Side-chain swaps in a minibinder against a Vibrio DUF1851 protein

A single phenylalanine sits on a strand in this binding site, with a leucine-bearing loop and a helical face of leucines and glutamines for company. The site belongs to a DUF1851 domain-containing protein from Vibrio, and the binder is a helical miniprotein of 63 residues. Every structure and binding verdict here is computed rather than measured.

Target sequence: MQFIWEVSDVEIDTLLPQWKWLLNPTGKPLYLTIMGDWLFGEVDGSISLLSVLDGTYETIASDFHEYNKMNKSQDWCDNVFLTSWYDLALEHGLQPKQDECLGWNLHPVIGGEFCMENLQVFTMKVYQSLMSQLHFQLQHANT

Starting binder: SKADVLRELLEHFEGADPLVPELLAEFRRAEAAGELTDAVLNEMLIRLYAIMNERLRKDAEAQ

Folding the sequences together gives this model.
Amino acid sequence: MQFIWEVSDVEIDTLLPQWKWLLNPTGKPLYLTIMGDWLFGEVDGSISLLSVLDGTYETIASDFHEYNKMNKSQDWCDNVFLTSWYDLALEHGLQPKQDECLGWNLHPVIGGEFCMENLQVFTMKVYQSLMSQLHFQLQHANT
Amino acid sequence: SKADVLRELLEHFEGADPLVPELLAEFRRAEAAGELTDAVLNEMLIRLYAIMNERLRKDAEAQ
């Protein structure tokens, strides 16, 4: 299974609405990863990451040229996309199929450990729903 | 608090599977008994995720 791919209209229409509370309204979704992260193109040409791990929408490159340069670095990809965990999951027989992703049984932001026992295959739709609601509540539960 | 987050998640997903309302009832009993330790909350979060993921597996098998 590919690690990252260009988003389809179906993926945009069925998965992104749950993240509406976090999204930049003018950002254009470009890519989705097997870990459930999204890349967006902004009007000014910058590239933003929706991080399912952190529950954030932040600029990661000033333009696509800079993004293409940085995404050739294994260290950068390990830090931004958790690519080392995808590699390890494959070695241990976790193979997400179409419409599936890798995710954490107990999310690290609420105390889950980064370990193989905590990593599991989810359907992408379920994981996006769980993570968007988890992060929404973490950011608004004390208001 | 982690307990507040879990309550909101359970309520949000209450209609997704009959096991979610049962888990919410367990949450409320533990809350009333003063037994919502960090370990109990973690276990309940893991159980919610398992319920949601299994619901989709059941739906796929029914096809």

In the starting model, the binder's first helix lies along the target's helical face, from Ser129 to Leu138. Its third helix runs from the target's loop at Leu106 to the strand carrying that phenylalanine, Phe122. Each variant makes one swap in the incumbent, the best design so far, and is compared with it.

1. Predicted binding to the target, given Asn42Met, drops. Asn42, on the binder's third helix, rests against Leu106 in the target's loop, and with methionine there the binder has no reliable placement. The longer side chain may be hard to fit beside the loop, even though its greasy character would seem to suit a leucine.

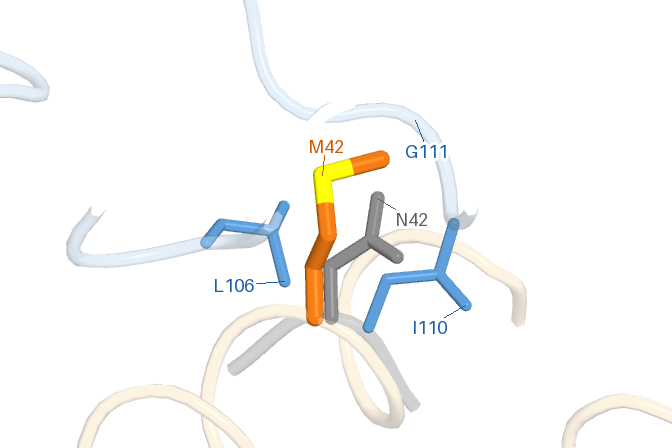
Asn42Met beside target Leu106, Ile110 and Gly111, with the old side chain gray, the new one orange and the target's residues blue. Throughout, dashed lines are the polar contacts of just the one model drawn; some don't hold up in repeat predictions, and the text doesn't count them.

2. Computed for Asn53Arg: far weaker binding. The binder's Asn53 lies against target Phe122 and hydrogen-bonds to the backbone of Val121, whereas the arginine variant settles into no trustworthy arrangement. Backbone groups have little freedom to move, so a short amide probably meets this strand at a distance that the long, charged arginine cannot match.

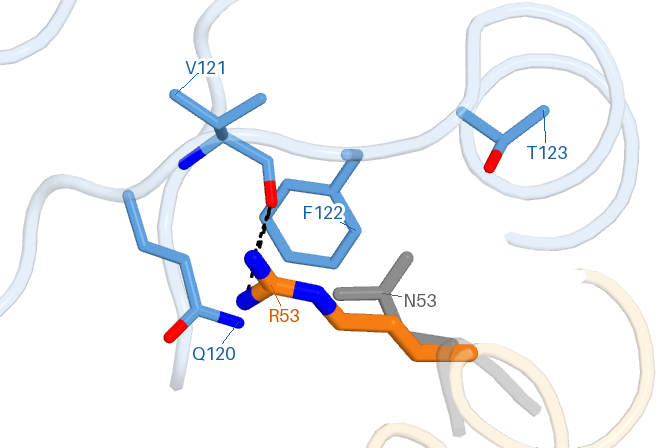
Asn53Arg with target Gln120, Val121, Phe122 and Thr123.

3. With Leu45Ala installed, the design is expected to be an inferior binder. Leu45 reaches from the third helix to both Leu106 and Ile110 in the target's loop. How the alanine variant would sit is uncertain, but a lone methyl group is likely too small to cover those two hydrophobic side chains.

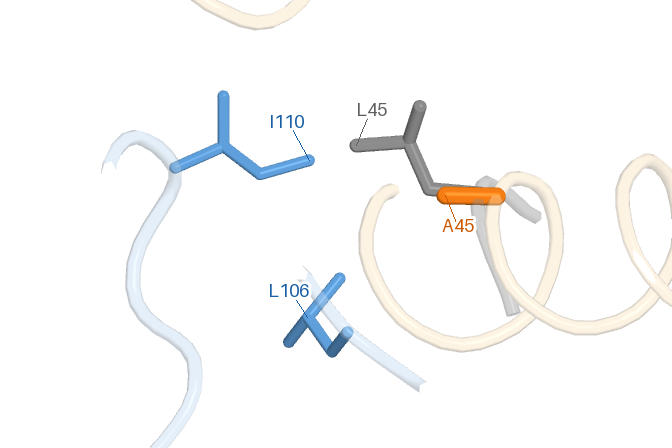
Leu45Ala next to target Leu106 and Ile110.

4. Val5Ile: no real change in predicted binding. Valine on the binder's first helix touches target Gln137 and Leu138, and isoleucine touches the same pair. Both are branched and nonpolar, and the extra carbon finds no new partner. The incumbent keeps Val5.

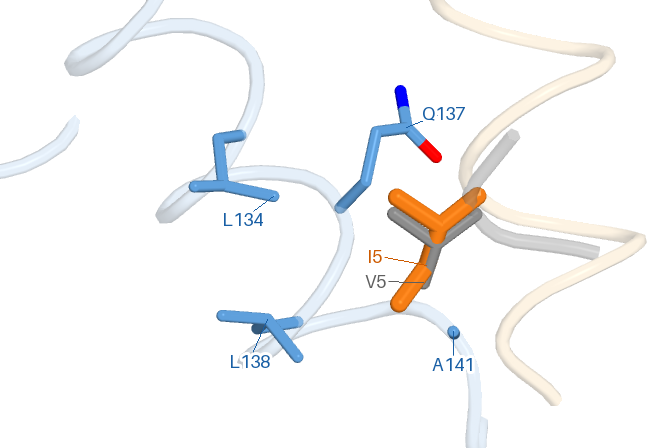
Val5Ile among target Leu134, Gln137, Leu138 and Ala141.

5. Modelled binding falls with Asn42Tyr. Asparagine's contact with target Leu106 gives way to a complex too uncertain to read. An aromatic ring thus fares like the flexible methionine at this binder position, which suggests that bulk is their shared problem.

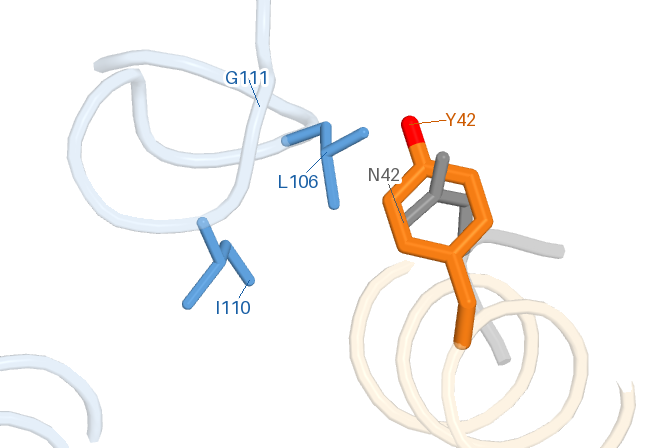
Asn42Tyr alongside target Leu106, Ile110 and Gly111.

6. The computation for Ile46Gly gives weaker binding. The binder's Ile46 leans on Asn105 and Leu106 of the target's loop, and the glycine variant cannot be placed with confidence. Glycine removes the side chain and also tends to loosen a helix, so either effect could be responsible.

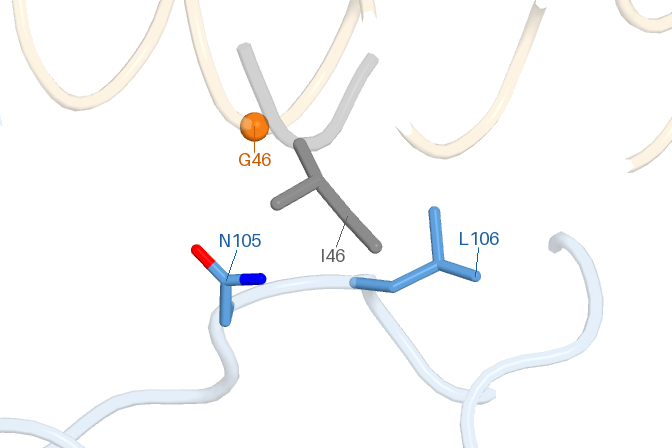
Ile46Gly near target Asn105 and Leu106.

7. With Ser1Asn in place, the prediction is an equivalent binder. Neither serine nor asparagine holds a lasting contact with the target from the tip of the binder's chain, so trading one small polar group for another presumably has little to act on. Ser1 stays.

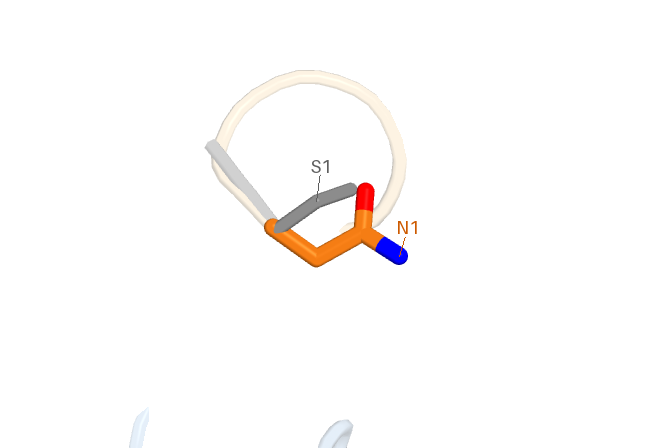
Ser1Asn, with no target residue close enough to draw.

8. Ala33Ser: essentially the same computed binding. This position lies on the binder's second helix and has no regular partner on the target before or after the swap. The added hydroxyl appears to be tolerated, and the incumbent retains alanine.

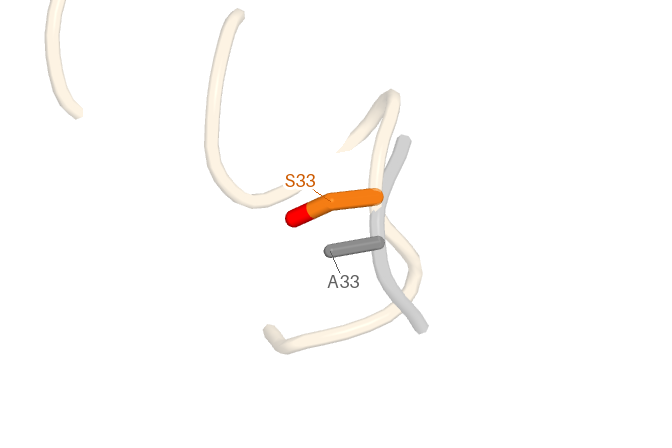
Ala33Ser, with no target residue in drawing range.

9. Given Glu8Lys, predicted binding rises. Glutamate and lysine both lie against target Gln137 from the binder's first helix, so the contacts alone do not explain the gain. The target carries more acidic than basic residues, and replacing a negative charge with a positive one may suit it. Lys8 is carried forward.

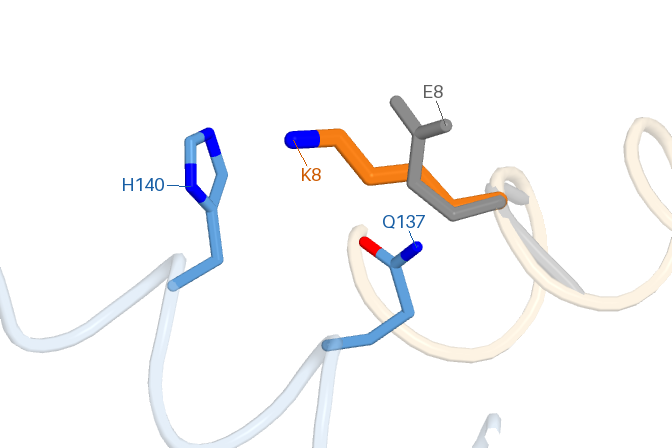
Glu8Lys beside target Gln137 and His140.

10. Computed for Asp4Tyr: tighter binding to the target. The binder's Asp4 has no consistent contact, while tyrosine reaches Ala141 near the end of the target's helix. The ring plausibly extends the interface by covering a small nonpolar patch that the short, charged aspartate leaves open. Tyr4 joins the incumbent.

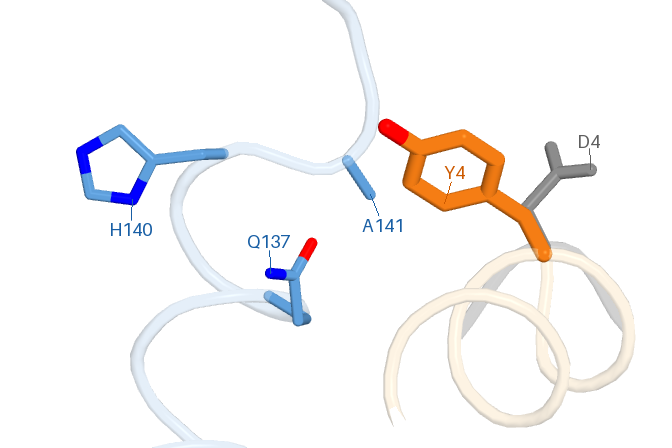
Asp4Tyr with target Gln137, His140 and Ala141.

11. With Tyr49Phe installed, the design is predicted to be a far superior binder. Tyrosine on the third helix touches target Asn105, Phe122, Leu130 and Met131, and phenylalanine keeps the three hydrophobic partners. The swap removes only a hydroxyl, which is probably costly to bury in so oily a pocket. Nearby, binder Ile46 loses touch with target Asn105, and binder Asn53 exchanges a hydrogen bond to Thr123 for one to the Val121 backbone, a bond also seen in the starting model. Phe49 is kept.

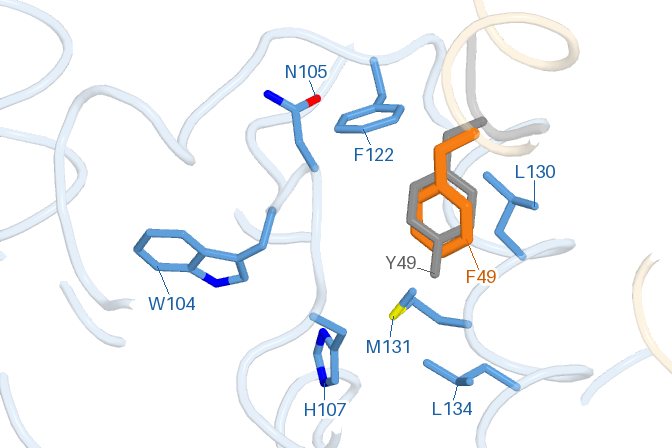
Tyr49Phe among target Trp104, Asn105, Phe122, Leu130, Met131 and Leu134.

12. Asn53His: a much worse binder, by prediction. In this comparison the incumbent's asparagine hydrogen-bonds to the target's backbone at Val121 and Thr123. Histidine preserves the contact with Phe122 but makes neither bond. The binder also shifts, and its Phe13 parts from target Gln133. Together with the arginine result, this suggests that the strand needs the amide's particular reach and geometry.

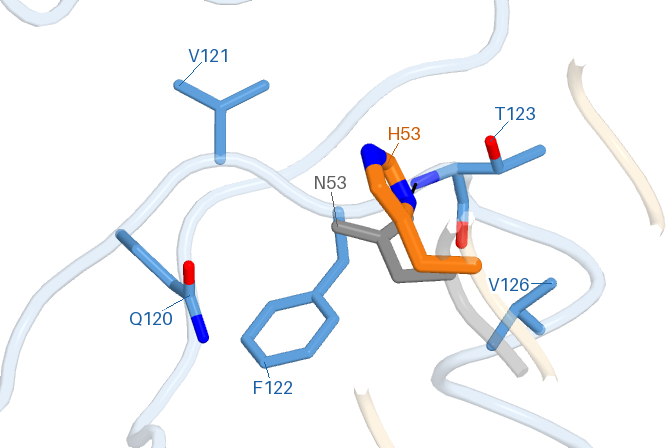
Asn53His beside target Gln120, Val121, Phe122, Thr123 and Val126.

13. Expected binding stays level with His12Ala. On the first helix, His12 both touches and hydrogen-bonds to target Gln133, while alanine keeps only the touch. A bond to a flexible glutamine may be worth little when water can serve as a partner instead. His12 remains.

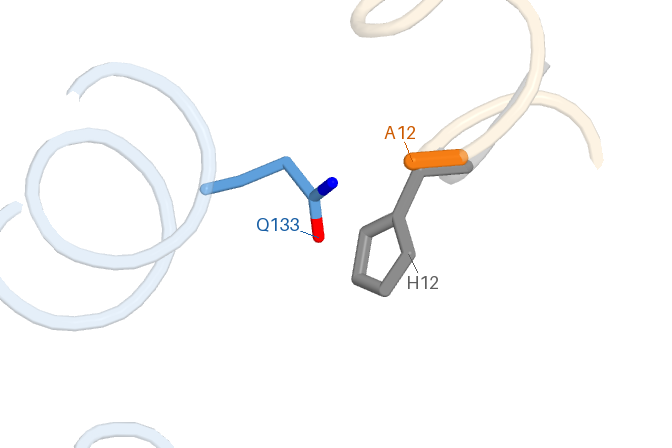
His12Ala next to target Gln133.

14. For Asn42Ser, computed binding is about unaltered. Serine meets target Leu106 just as asparagine does. Although methionine and tyrosine were tried on an earlier incumbent, the results together point to a position that prefers small polar side chains to large ones. The incumbent holds on to Asn42.

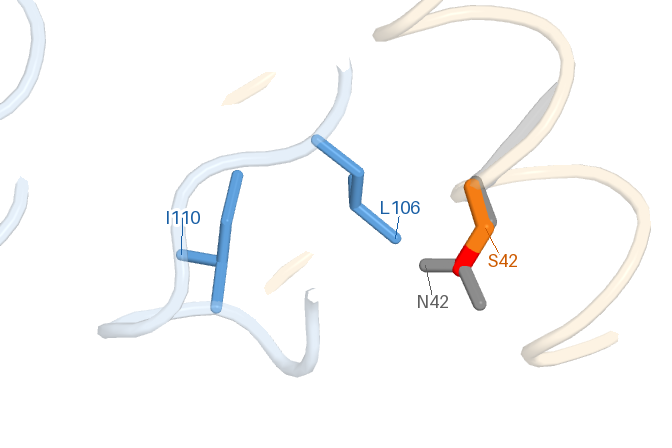
Asn42Ser near target Leu106 and Ile110.

15. Carrying Leu56Trp, the design is modelled as an equivalent binder. Leu56, late in the third helix, sits against target Thr123 and Val126, and tryptophan adds Lys125 to these. The wider footprint brings no evident advantage, so the swap is set aside.

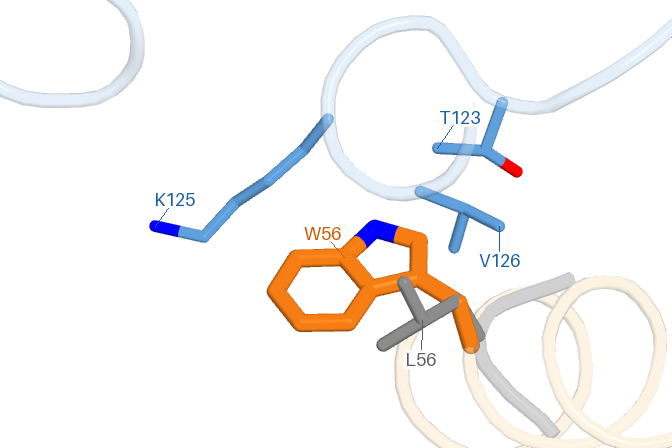
Leu56Trp with target Thr123, Lys125 and Val126.

16. Leu56Gly: a better predicted binder. Glycine only grazes target Thr123 and Val126, where leucine makes full contact, and that loss offers no direct explanation. Simple crowding is doubtful too, since tryptophan is tolerated. Perhaps a more flexible backbone helps this end of the helix settle. Gly56 enters the incumbent.

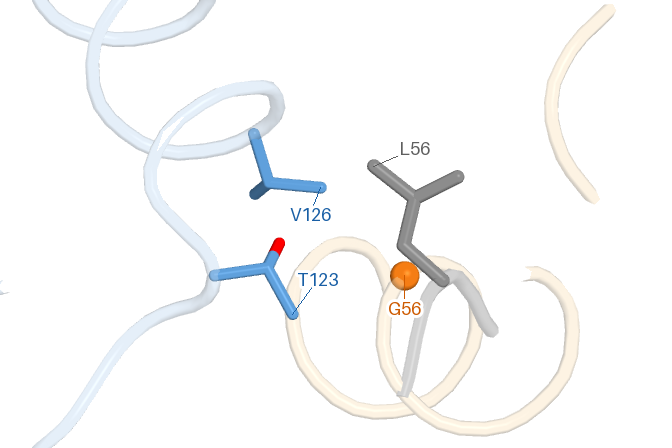
Leu56Gly alongside target Thr123 and Val126.

17. Predicted binding holds steady given Lys8His. Histidine rests on target Gln137 as lysine does. Because histidine is mostly uncharged at neutral pH, the earlier gain at this binder position may owe more to removing glutamate than to adding a positive charge. Lys8 stays.

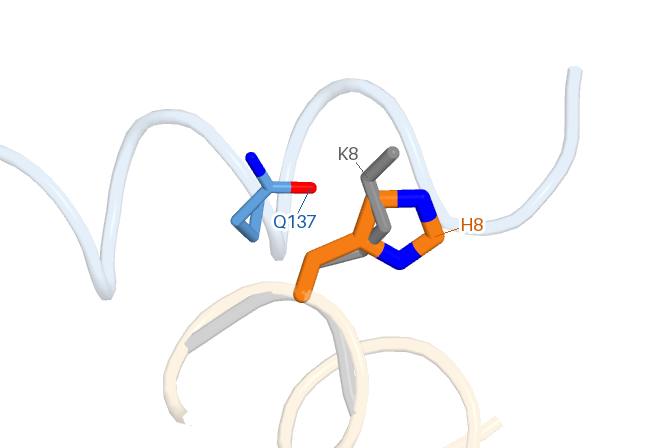
Lys8His beside target Gln137.

18. Computed for Arg57Ser: much the same binding. The binder's Arg57 hydrogen-bonds to the backbone of target Val121, whereas serine loses that bond and merely brushes Thr123. Binder Asn53 already engages the same stretch of backbone, which may make the arginine's bond dispensable. Arg57 is retained.

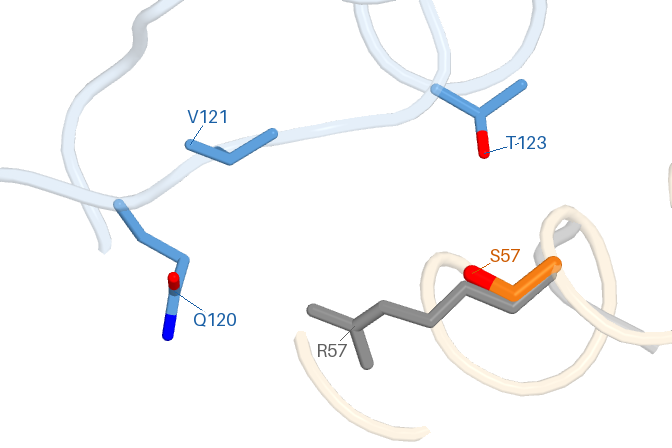
Arg57Ser with target Gln120, Val121 and Thr123.

The best design overall combines Asp4Tyr, Glu8Lys, Tyr49Phe and Leu56Gly. It is predicted to bind far better than the starting binder, and its interface is modelled with confidence.

Final binder: SKAYVLRKLLEHFEGADPLVPELLAEFRRAEAAGELTDAVLNEMLIRLFAIMNERGRKDAEAQ

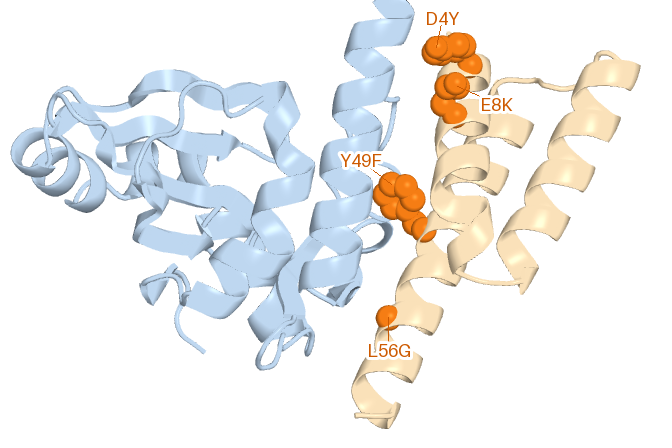
The whole final complex, with the target pale blue, the binder pale orange and the side chains that differ from the start as orange spheres.

The predictions favor a binder anchored by its third helix, where positions 49 and 53 produce the largest effects. Position 49 does best with a plain aromatic ring against the target's Phe122, Leu130 and Met131. Position 53 calls for asparagine, which bonds to the backbone of the target's strand. Hydrophobic side chains at 45 and 46 cover the target's loop around Leu106, while neighboring position 42 suits something small and polar.

Along the first helix, the models prefer tyrosine to aspartate at 4, where it reaches target Ala141, and lysine to glutamate at 8, with histidine serving about as well. Valine and isoleucine both fit at 5. The binder's Lys2, Leu9 and Phe13, like Met52 on the third helix, also touch the target, but no variant tests them. The hydrogen bonds from binder positions 12 and 57 look optional, and glycine is favored at 56 for reasons that remain unclear.

On these predictions, the things to avoid in the binder are a hydroxyl on the ring at 49, arginine or histidine at 53, bulk at 42, trimmed side chains at 45 and 46, and the original acidic residues at 4 and 8.